Antibody Fv variants against a virion structural protein

The target is a virion structural protein, and the sequence used here may represent one domain of it. The site addressed by the antibody Fv is a patch of loops and adjoining strands, rich in small residues.

Target sequence: MSLTYSEMIRGQLLTATPTSYYSAPTNASASIQAVTANNPTGAAVVVDLYKVPSGSAADGTTKIASRTVPAGTTVTLFDALNHKLQSGTALFAAGNGCGLNVSGVEYIPE

Starting Fv: VH: QVQLVQSGAEVKKPGASVKVSCKAFGYTFTDDIIHWVRQAPGQGLEWVGWIYPEEGITRYAQKFQGRVTMTRDTSISTAYMELSRLRSDDTAVYYCAREYLKGESYFDSWGQGTMVTVSS VL: DIQMTQSPSSVSASVGDRVTIACQASQYIDDRLNWYQQRPGKAPQLLIYKASSLESGVPSRFSGSGSGTDFTLTINSLQPEDFATYYCQQLFFASLTFGGGTKLEIK

In silico complex, binder last:
């Protein structure tokens, strides 16, 4: 058994369109431990995060967090914490102009 | 229809405080940011700050930091702006405005304005 | 602090004229700029958002253009109700700022 701390999403600037920024590696699973969104713009932005299995889409059925980030603030996406991703499961995100950071652990069974 | 209705005009002496209310109609009050903007007679628009009613968090323009407090009462869909240690140059019309969040951000609805006059 | 400079501060024009109003940001703001119209004694009303997108119900004689630091509002074929003050507003930086305004007066 092997466990590695991971910067699953490293300082990602988001757009308005849900886009994939992380996939759990082949033969690994992952667990989300921290998720922060920073809004440096002058307007509030809704940041969405999706947990999207292989063959699925980023939509209402895969959305695991949605939070309004007021202008000039940083928030935690609490609803995303401790979500598990199986091999090939992706994280999609949207939130035009916001910066997203996600860290956690990756687990490789022996 | 979205509507913001503000409290009536106020006349205050220097050093006093004023609290202006802004009652929201026609949308879910906690969904959207409420901004406060003022306009001195014959002058342009000046941003004072905002409140996010869902969480009660605020941001103020640096010029007003330490003198302004923005609050809300979600049970009556009302936002408030209190300005303390009033000076004659605080004489202005104070507007509340909604920042619409379901698309591009802009101030789509404005209150009618509240005249605050500060005179000795 | 970012400054929004509008020019001219006032302009006189006649019904039917074409008028162009400029707004310049002291720093890059992409297309995060809105235009408002304020008639005397009234609250401001949104005309244009995201530099060039017309708000619902705004007449097509209004148009906006620009990105980066230089923006314009154009009114084609002025109507009597267009005599008002116009403000630009940036939403790129968290400390929001308005331009100083441009008063459009009847000649």
């Amino acid at each position: 058994m092997s466990l590695t701390y991971s910067e699953m999403i490293r300082g990602q600037l988001l757009t308005a369109t849900p886009t994939s920024y992380y996939s759990a590696p082949t033969n690994a699973s992952a667990s989300i431990q921290a998720v922060t969104a920073n809004n440096p713009t002058g307007a509030a932005v809704v940041v969405d995060l999706y947990k999207v299995p292989s063959g699925s889409a980023a939509d209402g059925t895969t959305k695991i967090a949605s939070r309004t980030v007021p202008a000039g603030t940083t928030v935690t996406l609490f609803d995303a914490l401790n979500h598990k991703l199986q091999s090939g499961t992706a994280l999609f995100a949207a939130g035009n102009g916001c910066g997203l950071n996600v860290s956690g652990v990756e687990y490789i069974p022996e | 229809q979205v509507q913001l209705v503000q409290s009536g005009a106020e006349v205050k002496k220097p050093g006093a405080s004023v609290k202006v209310s802004c009652k929201a109609f026609g949308y879910t009050f906690t969904d959207d940011i409420i901004h406060w903007v003022r306009q001195a007679p014959g002058q342009g628009l000046e941003w004072v700050g905002w409140i996010y009613p869902e969480e009660g968090i605020t941001r103020y323009a640096q010029k007003f930091q330490g003198r302004v407090t923005m609050t809300r009462d979600t049970s009556i869909s009302t936002a408030y702006m209190e300005l303390s240690r009033l000076r004659s140059d605080d004489t202005a019309v104070y507007y509340c405005a909604r920042e619409y969040l379901k698309g591009e951000s802009y101030f789509d609805s404005w209150g009618q304005g509240t005249m605050v006059t500060v005179s000795s | 602090d970012i400054q929004m400079t509008q020019s001219p501060s006032s302009v006189s024009a006649s019904v039917g004229d074409r008028v162009t109003i400029a707004c310049q940001a002291s720093q890059y703001i992409d297309d995060r700029l809105n235009w408002y119209q304020q008639r005397p004694g009234k609250a401001p009303q949104l005309l244009i958002y995201k530099a060039s997108s017309l708000e619902s119900g705004v007449p097509s004689r209004f148009s906006g253009s620009g990105s980066g630091t230089d923006f314009t509002l154009t009114i084609n074929s002025l109507q009597p109700e267009d005599f008002a003050t116009y403000y630009c507003q940036q939403l790129f930086f968290a400390s929001l700022t308005f331009g100083g305004g441009t008063k459009l007066e009847i000649k």

All structures and binding effects described here are predicted by computation, and none is an experimental measurement. Antibody residues carry the prefix H: (heavy chain) or L: (light chain), and residues without a prefix belong to the target. Numbering runs sequentially along each chain and follows no antibody convention.

The site consists mainly of a loop from Pro40 to Ala44 and a strand-and-loop segment from Arg67 to Thr73. In the starting model, CDR-L3 meets the loop at Gly42 and CDR-H3 meets it at Ala43 and Ala44. CDR-H2 faces the other segment, while H:Ile33 of CDR-H1 touches both. Each mutant is compared with the parent, meaning the best design up to that point.

(1) L:p.Leu91Tyr, in CDR-L3, is favored by the calculation and becomes the parent. The backbone hydrogen bond between this position and Gly42 persists, and the tyrosine now also packs against that glycine. Elsewhere, H:Ser105 gains contact with Ala43, while H:Ile33 loses Pro70 and H:Trp50 loses Thr73. Glycine leaves its backbone exposed, and a flat ring plausibly covers such a surface better than a branched leucine does.

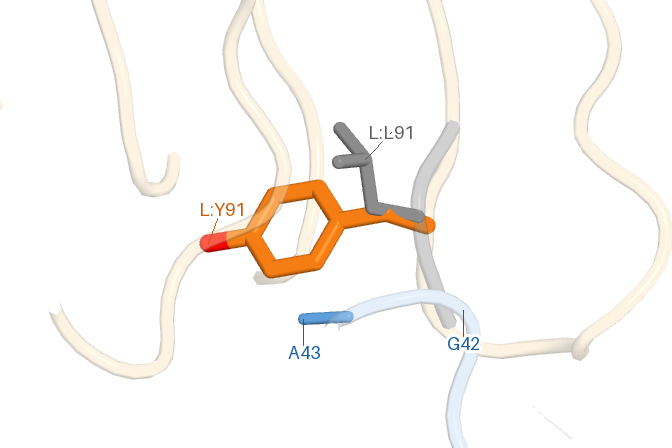
L:p.Leu91Tyr beside Gly42 and Ala43, with the old side chain in gray, the new one in orange and target residues in blue. These views use one predicted model apiece and draw its polar contacts as dashes; the description keeps to bonds found in a majority of the models.

(2) H:p.Tyr52Phe, in CDR-H2, leaves computed binding about the same and is not retained. The ring still lies against Thr68 and Pro70, but the hydrogen bond to Thr68 disappears, and H:Trp50 regains contact with Thr73. The hydroxyl appears to contribute little overall, as is common for polar groups that can bond equally well to water.

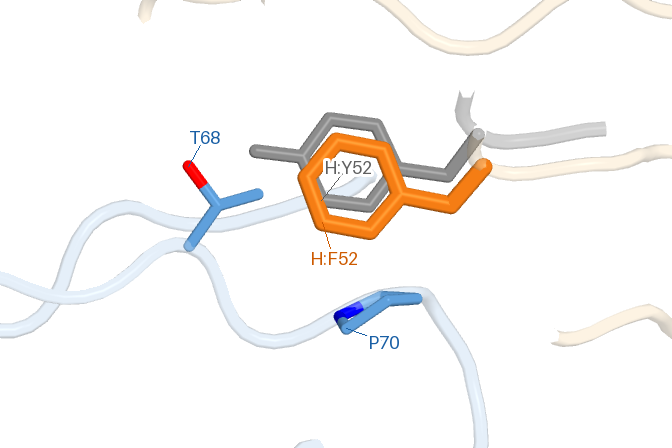
H:p.Tyr52Phe with target residues Thr68 and Pro70.

(3) L:p.Arg32His, in CDR-L1, is neutral in the calculation, so the parent stands. The arginine only grazes Thr41 and Asn96, and the histidine has no consistent contact with the target. In this parent, the long cationic side chain seems to offer little that can be lost.

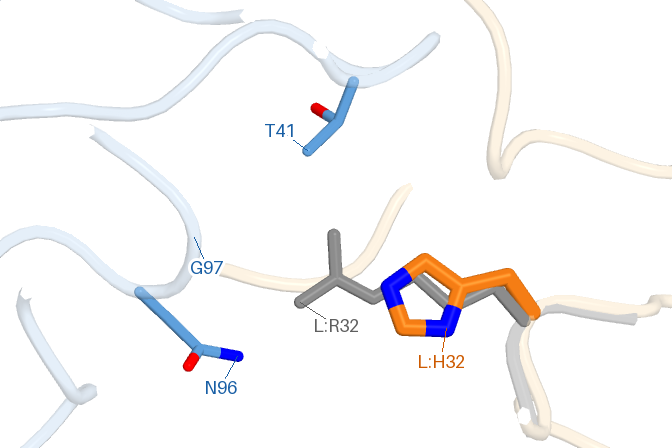
L:p.Arg32His with target residues Thr41, Asn96 and Gly97.

(4) With L:p.Phe93Tyr, in CDR-L3, predicted affinity is essentially unchanged, and the replacement is set aside. Either ring makes only marginal contact with Pro40, Thr41 and Gly42. The added hydroxyl finds no bonding partner on the target, and the bulk of the side chain is much as before.

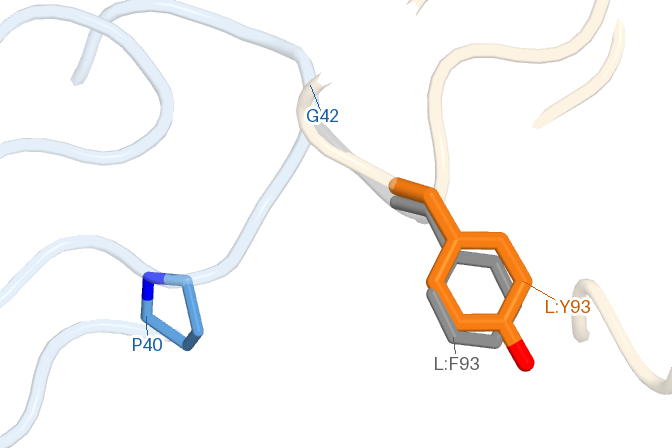
L:p.Phe93Tyr with target residues Pro40 and Gly42.

(5) H:p.Leu101Val, in CDR-H3, is expected to enhance affinity and is carried forward. Valine rests against Ala44 and Thr68, as leucine does. Elsewhere, L:Arg32 settles onto Thr41, and H:Tyr52 gives up its hydrogen bond to Thr68, consistent with that bond being dispensable in mutant 2. The shorter side chain may let the Fv seat more comfortably, although its own contacts do not establish this.

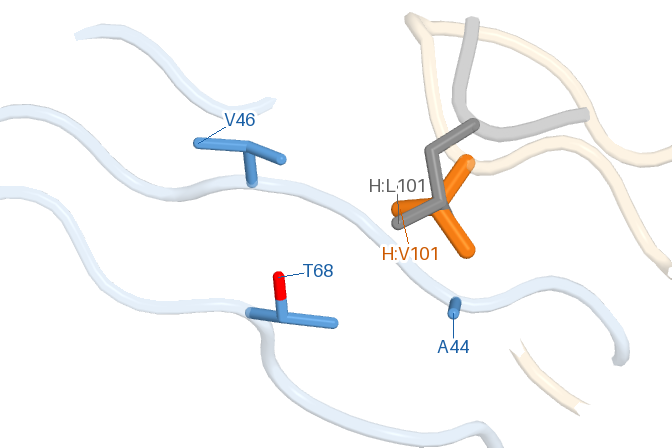
H:p.Leu101Val with target residues Ala44, Val46 and Thr68.

(6) H:p.Asp31Leu, in CDR-H1, has no appreciable effect on computed binding and is not kept. The aspartate just reaches Thr68, whereas the leucine makes no lasting contact. A backbone hydrogen bond appears between H:Gly103 and Ala44 without a net benefit. Tolerance of both a charged and a hydrophobic residue suggests a peripheral position.

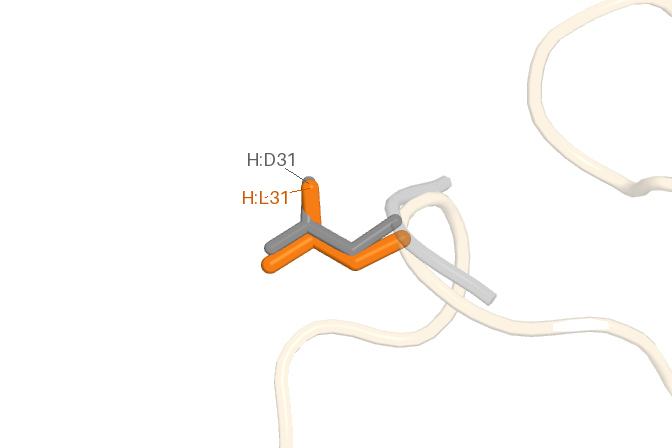
H:p.Asp31Leu, with no target residue near enough to be drawn.

(7) H:p.Glu55Tyr, in CDR-H2, is disfavored by the calculation, and the parent is retained. The glutamate forms a salt bridge with Arg67, while the tyrosine merely brushes that residue. An aromatic ring can in principle stack on arginine, but here it seems to offer no substitute for the complementary charge.

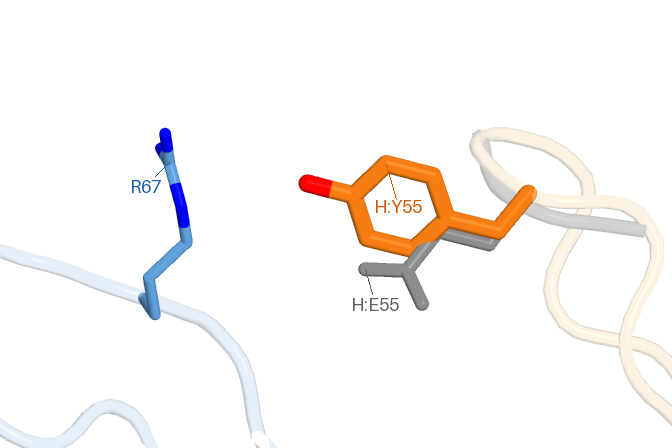
H:p.Glu55Tyr with target residue Arg67.

(8) With H:p.Glu55Trp, computed binding also goes down, so the glutamate stays. The tryptophan lies against Pro70 and Val75, and H:Ile57 gains contact with Pro70, but the salt bridge to Arg67 is gone. Taken with mutant 7, this suggests that the charge pair is worth more than added nonpolar contact nearby.

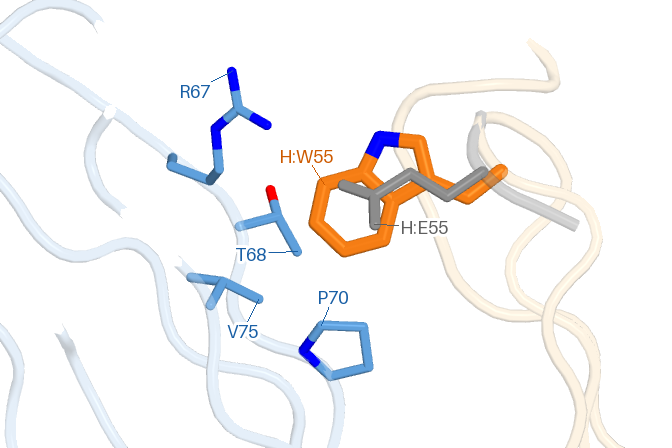
H:p.Glu55Trp with target residues Arg67, Thr68, Pro70 and Val75.

(9) H:p.Glu99Asp, in CDR-H3, is expected to reduce affinity and is dropped. The glutamate forms a hydrogen bond with the backbone of Ala44, a residue that the aspartate scarcely reaches. Because the charge is conserved, the likely cause is length: a side chain shorter by one methylene leaves its carboxylate poorly placed for the bond.

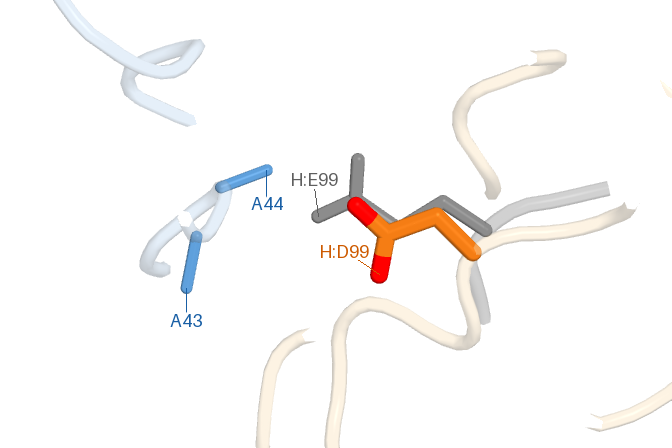
H:p.Glu99Asp with target residues Ala43 and Ala44.

(10) L:p.Ala94Ser, in CDR-L3, is neither favored nor disfavored by the calculation, and the parent is unchanged. The alanine skims Pro40, Thr41, Gly42 and Gly72, while the serine sits against Ala71. That contact brings no evident advantage, and either small side chain appears acceptable.

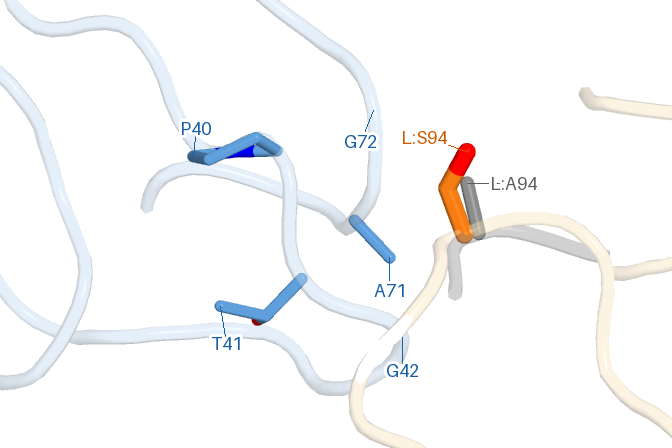
L:p.Ala94Ser with target residues Pro40, Thr41, Gly42, Ala71 and Gly72.

(11) With L:p.Phe93Ser, computed binding goes up, and this mutant becomes the parent. Serine, like phenylalanine, touches Pro40, Thr41 and Gly42 only lightly, so the contacts do not explain the gain. Since tyrosine is neutral here in mutant 4, one possibility is that CDR-L3 benefits from shedding a bulky ring that does little at the interface.

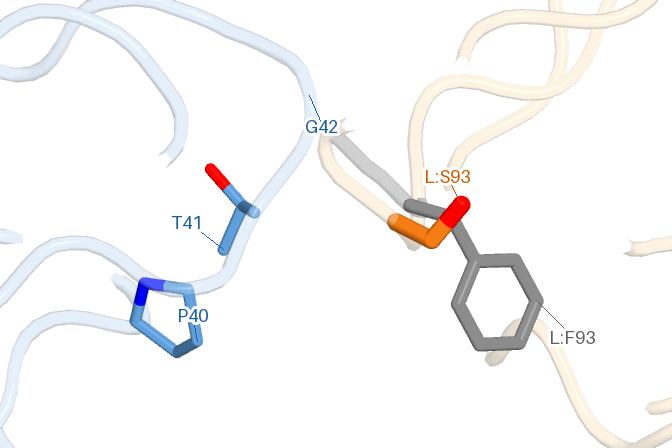
L:p.Phe93Ser with target residues Pro40, Thr41 and Gly42.

(12) H:p.Glu99Phe is strongly disfavored by the calculation and is discarded. In the parent, the glutamate packs against Ala43 and bonds to the Ala44 backbone. The mutant cannot be placed reliably on the target, so its contacts are unknown. Phenylalanine cannot supply that hydrogen bond, which probably contributes, and its ring may also crowd the loop.

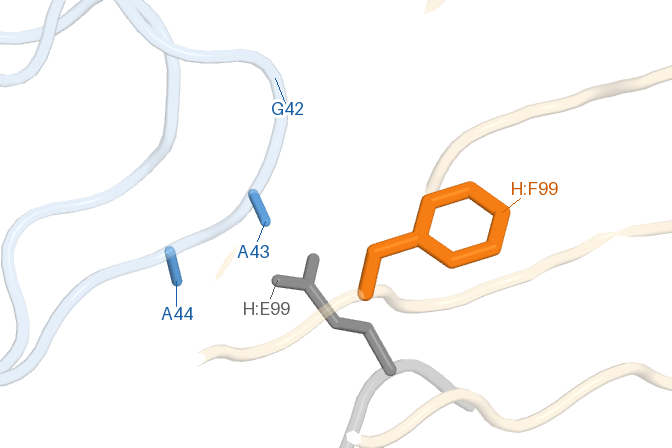
H:p.Glu99Phe with target residues Gly42, Ala43 and Ala44.

(13) H:p.Tyr52Met is expected to reduce affinity, and the tyrosine is kept. Both side chains contact Thr68 and Pro70, so no lost partner accounts for the result. Given that phenylalanine is tolerated in mutant 2, a rigid aromatic face probably fits against the proline better than a flexible thioether chain.

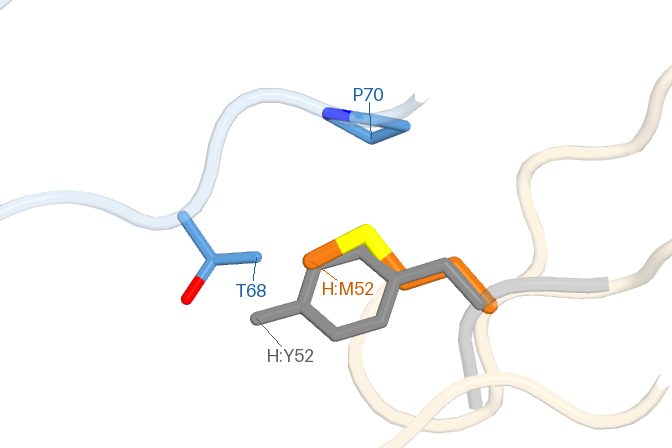
H:p.Tyr52Met with target residues Thr68 and Pro70.

(14) With H:p.Trp50Met, in CDR-H2, computed binding goes down and the parent stands. The indole covers Pro70, Ala71 and Thr73, all of which methionine only grazes. H:Arg59 picks up contact with Thr73, while H:Glu99 loses its packing on Ala43. The breadth of tryptophan appears to matter for spanning this part of the target.

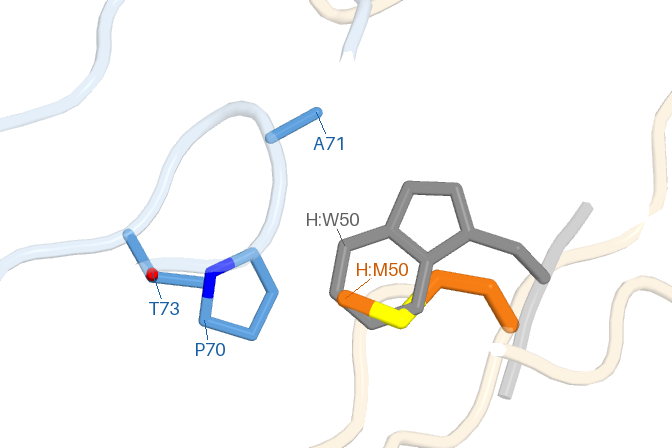
H:p.Trp50Met with target residues Pro70, Ala71 and Thr73.

(15) H:p.Val101Met is disfavored by the calculation and is not adopted. Either residue contacts Ala44, but packing against Ala43 passes from H:Tyr106 to H:Ser105, hinting at a shift in CDR-H3. Valine is now preferred over both leucine and methionine, which suggests that a compact, beta-branched side chain suits this position better than a longer one.

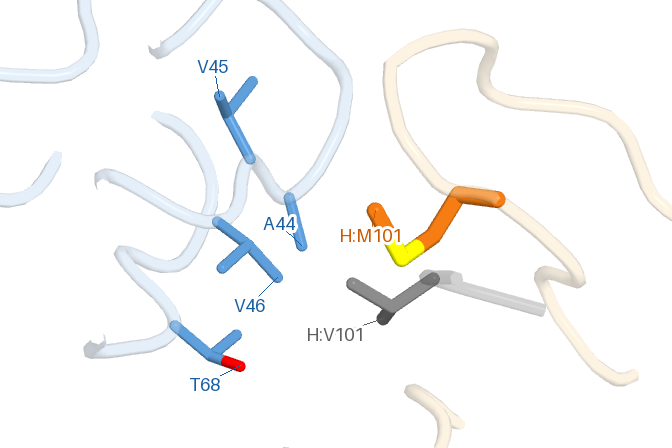
H:p.Val101Met with target residues Ala44, Val45, Val46 and Thr68.

(16) H:p.Glu99Gly is expected to reduce affinity sharply and is rejected. Glycine removes the side chain that packs on Ala43 and bonds to Ala44, and the model yields no dependable bound arrangement. Crowding cannot explain this loss, although added flexibility might contribute. The aspartate, phenylalanine and glycine results together point to a need for a hydrogen bond acceptor with the reach of glutamate.

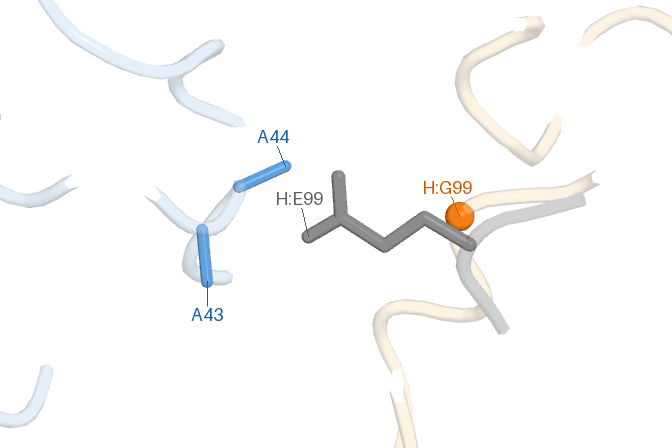
H:p.Glu99Gly with target residues Ala43 and Ala44.

(17) H:p.Tyr106Gly, in CDR-H3, is favored by the calculation and gives the new parent. The tyrosine lies against Ala43, whereas the glycine has no stable contact and nothing is gained elsewhere. The contacts therefore leave the improvement unexplained. Removing the ring may relieve crowding, or glycine may permit a more suitable loop conformation.

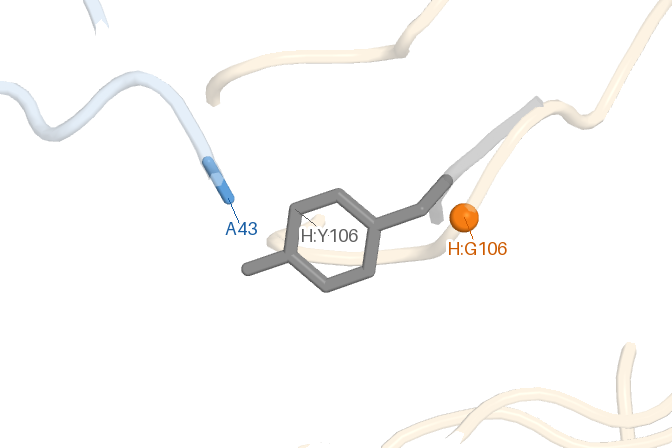
H:p.Tyr106Gly with target residue Ala43.

(18) L:p.Ser93Val leaves predicted affinity about where it is, and the serine remains. Both residues stay at the fringe of Pro40, Thr41 and Gly42, and L:Ala94 gains contact with Ala71 in the mutant. With valine matching serine and tyrosine matching phenylalanine, size seems to matter more than polarity at this position.

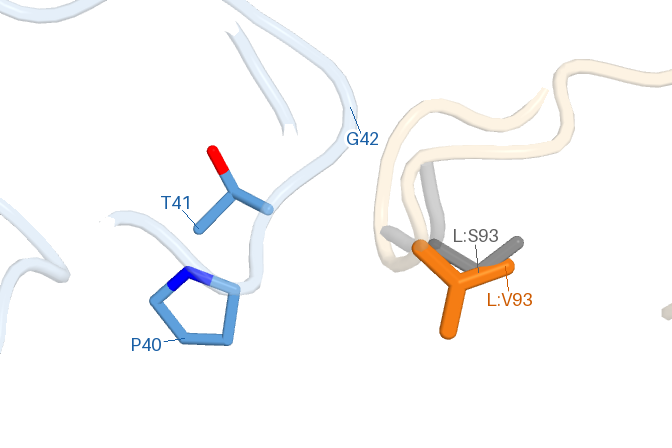
L:p.Ser93Val with target residues Pro40, Thr41 and Gly42.

The best design overall is mutant 17, which combines H:p.Leu101Val/p.Tyr106Gly with L:p.Leu91Tyr/p.Phe93Ser. The calculation favors it over the starting Fv by a large margin, and its interface is predicted with confidence.

Final Fv: VH: QVQLVQSGAEVKKPGASVKVSCKAFGYTFTDDIIHWVRQAPGQGLEWVGWIYPEEGITRYAQKFQGRVTMTRDTSISTAYMELSRLRSDDTAVYYCAREYVKGESGFDSWGQGTMVTVSS VL: DIQMTQSPSSVSASVGDRVTIACQASQYIDDRLNWYQQRPGKAPQLLIYKASSLESGVPSRFSGSGSGTDFTLTINSLQPEDFATYYCQQYFSASLTFGGGTKLEIK

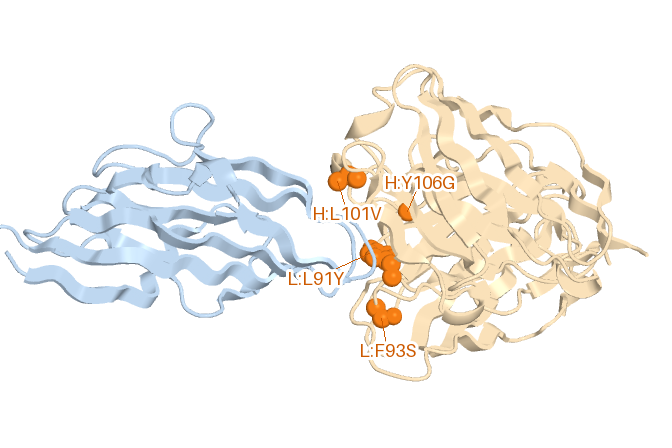
The whole final complex, with the target in pale blue, the Fv in pale orange and side chains that differ from the start as orange spheres.

The predictions favor a binder that grips the backbone of the Pro40 to Ala44 loop while laying aromatic rings against Pro70. At the loop, they call for glutamate at H:99 to bond with the Ala44 backbone, a compact valine at H:101 against the same alanine, and tyrosine at L:91 to cover Gly42 and Ala43 while keeping its backbone hydrogen bond to Gly42. H:Ile33, L:Leu96 and L:Arg32 add packing on Ala44, Gly42 and Thr41, respectively, although the first two are untested and the arginine is replaceable by histidine in an early parent. On the neighboring segment, the preferred residues are a broad tryptophan at H:50, tyrosine or phenylalanine at H:52, and glutamate at H:55 to pair with Arg67.

Smaller residues are preferred to aromatics at L:93 (serine or valine) and H:106 (glycine), while the replacements tried at H:31 and L:94 make little difference. The predictions argue against shortening or removing the acidic side chain at H:99, trading the H:55 salt bridge for aromatic bulk, and placing methionine at H:50, H:52 or H:101.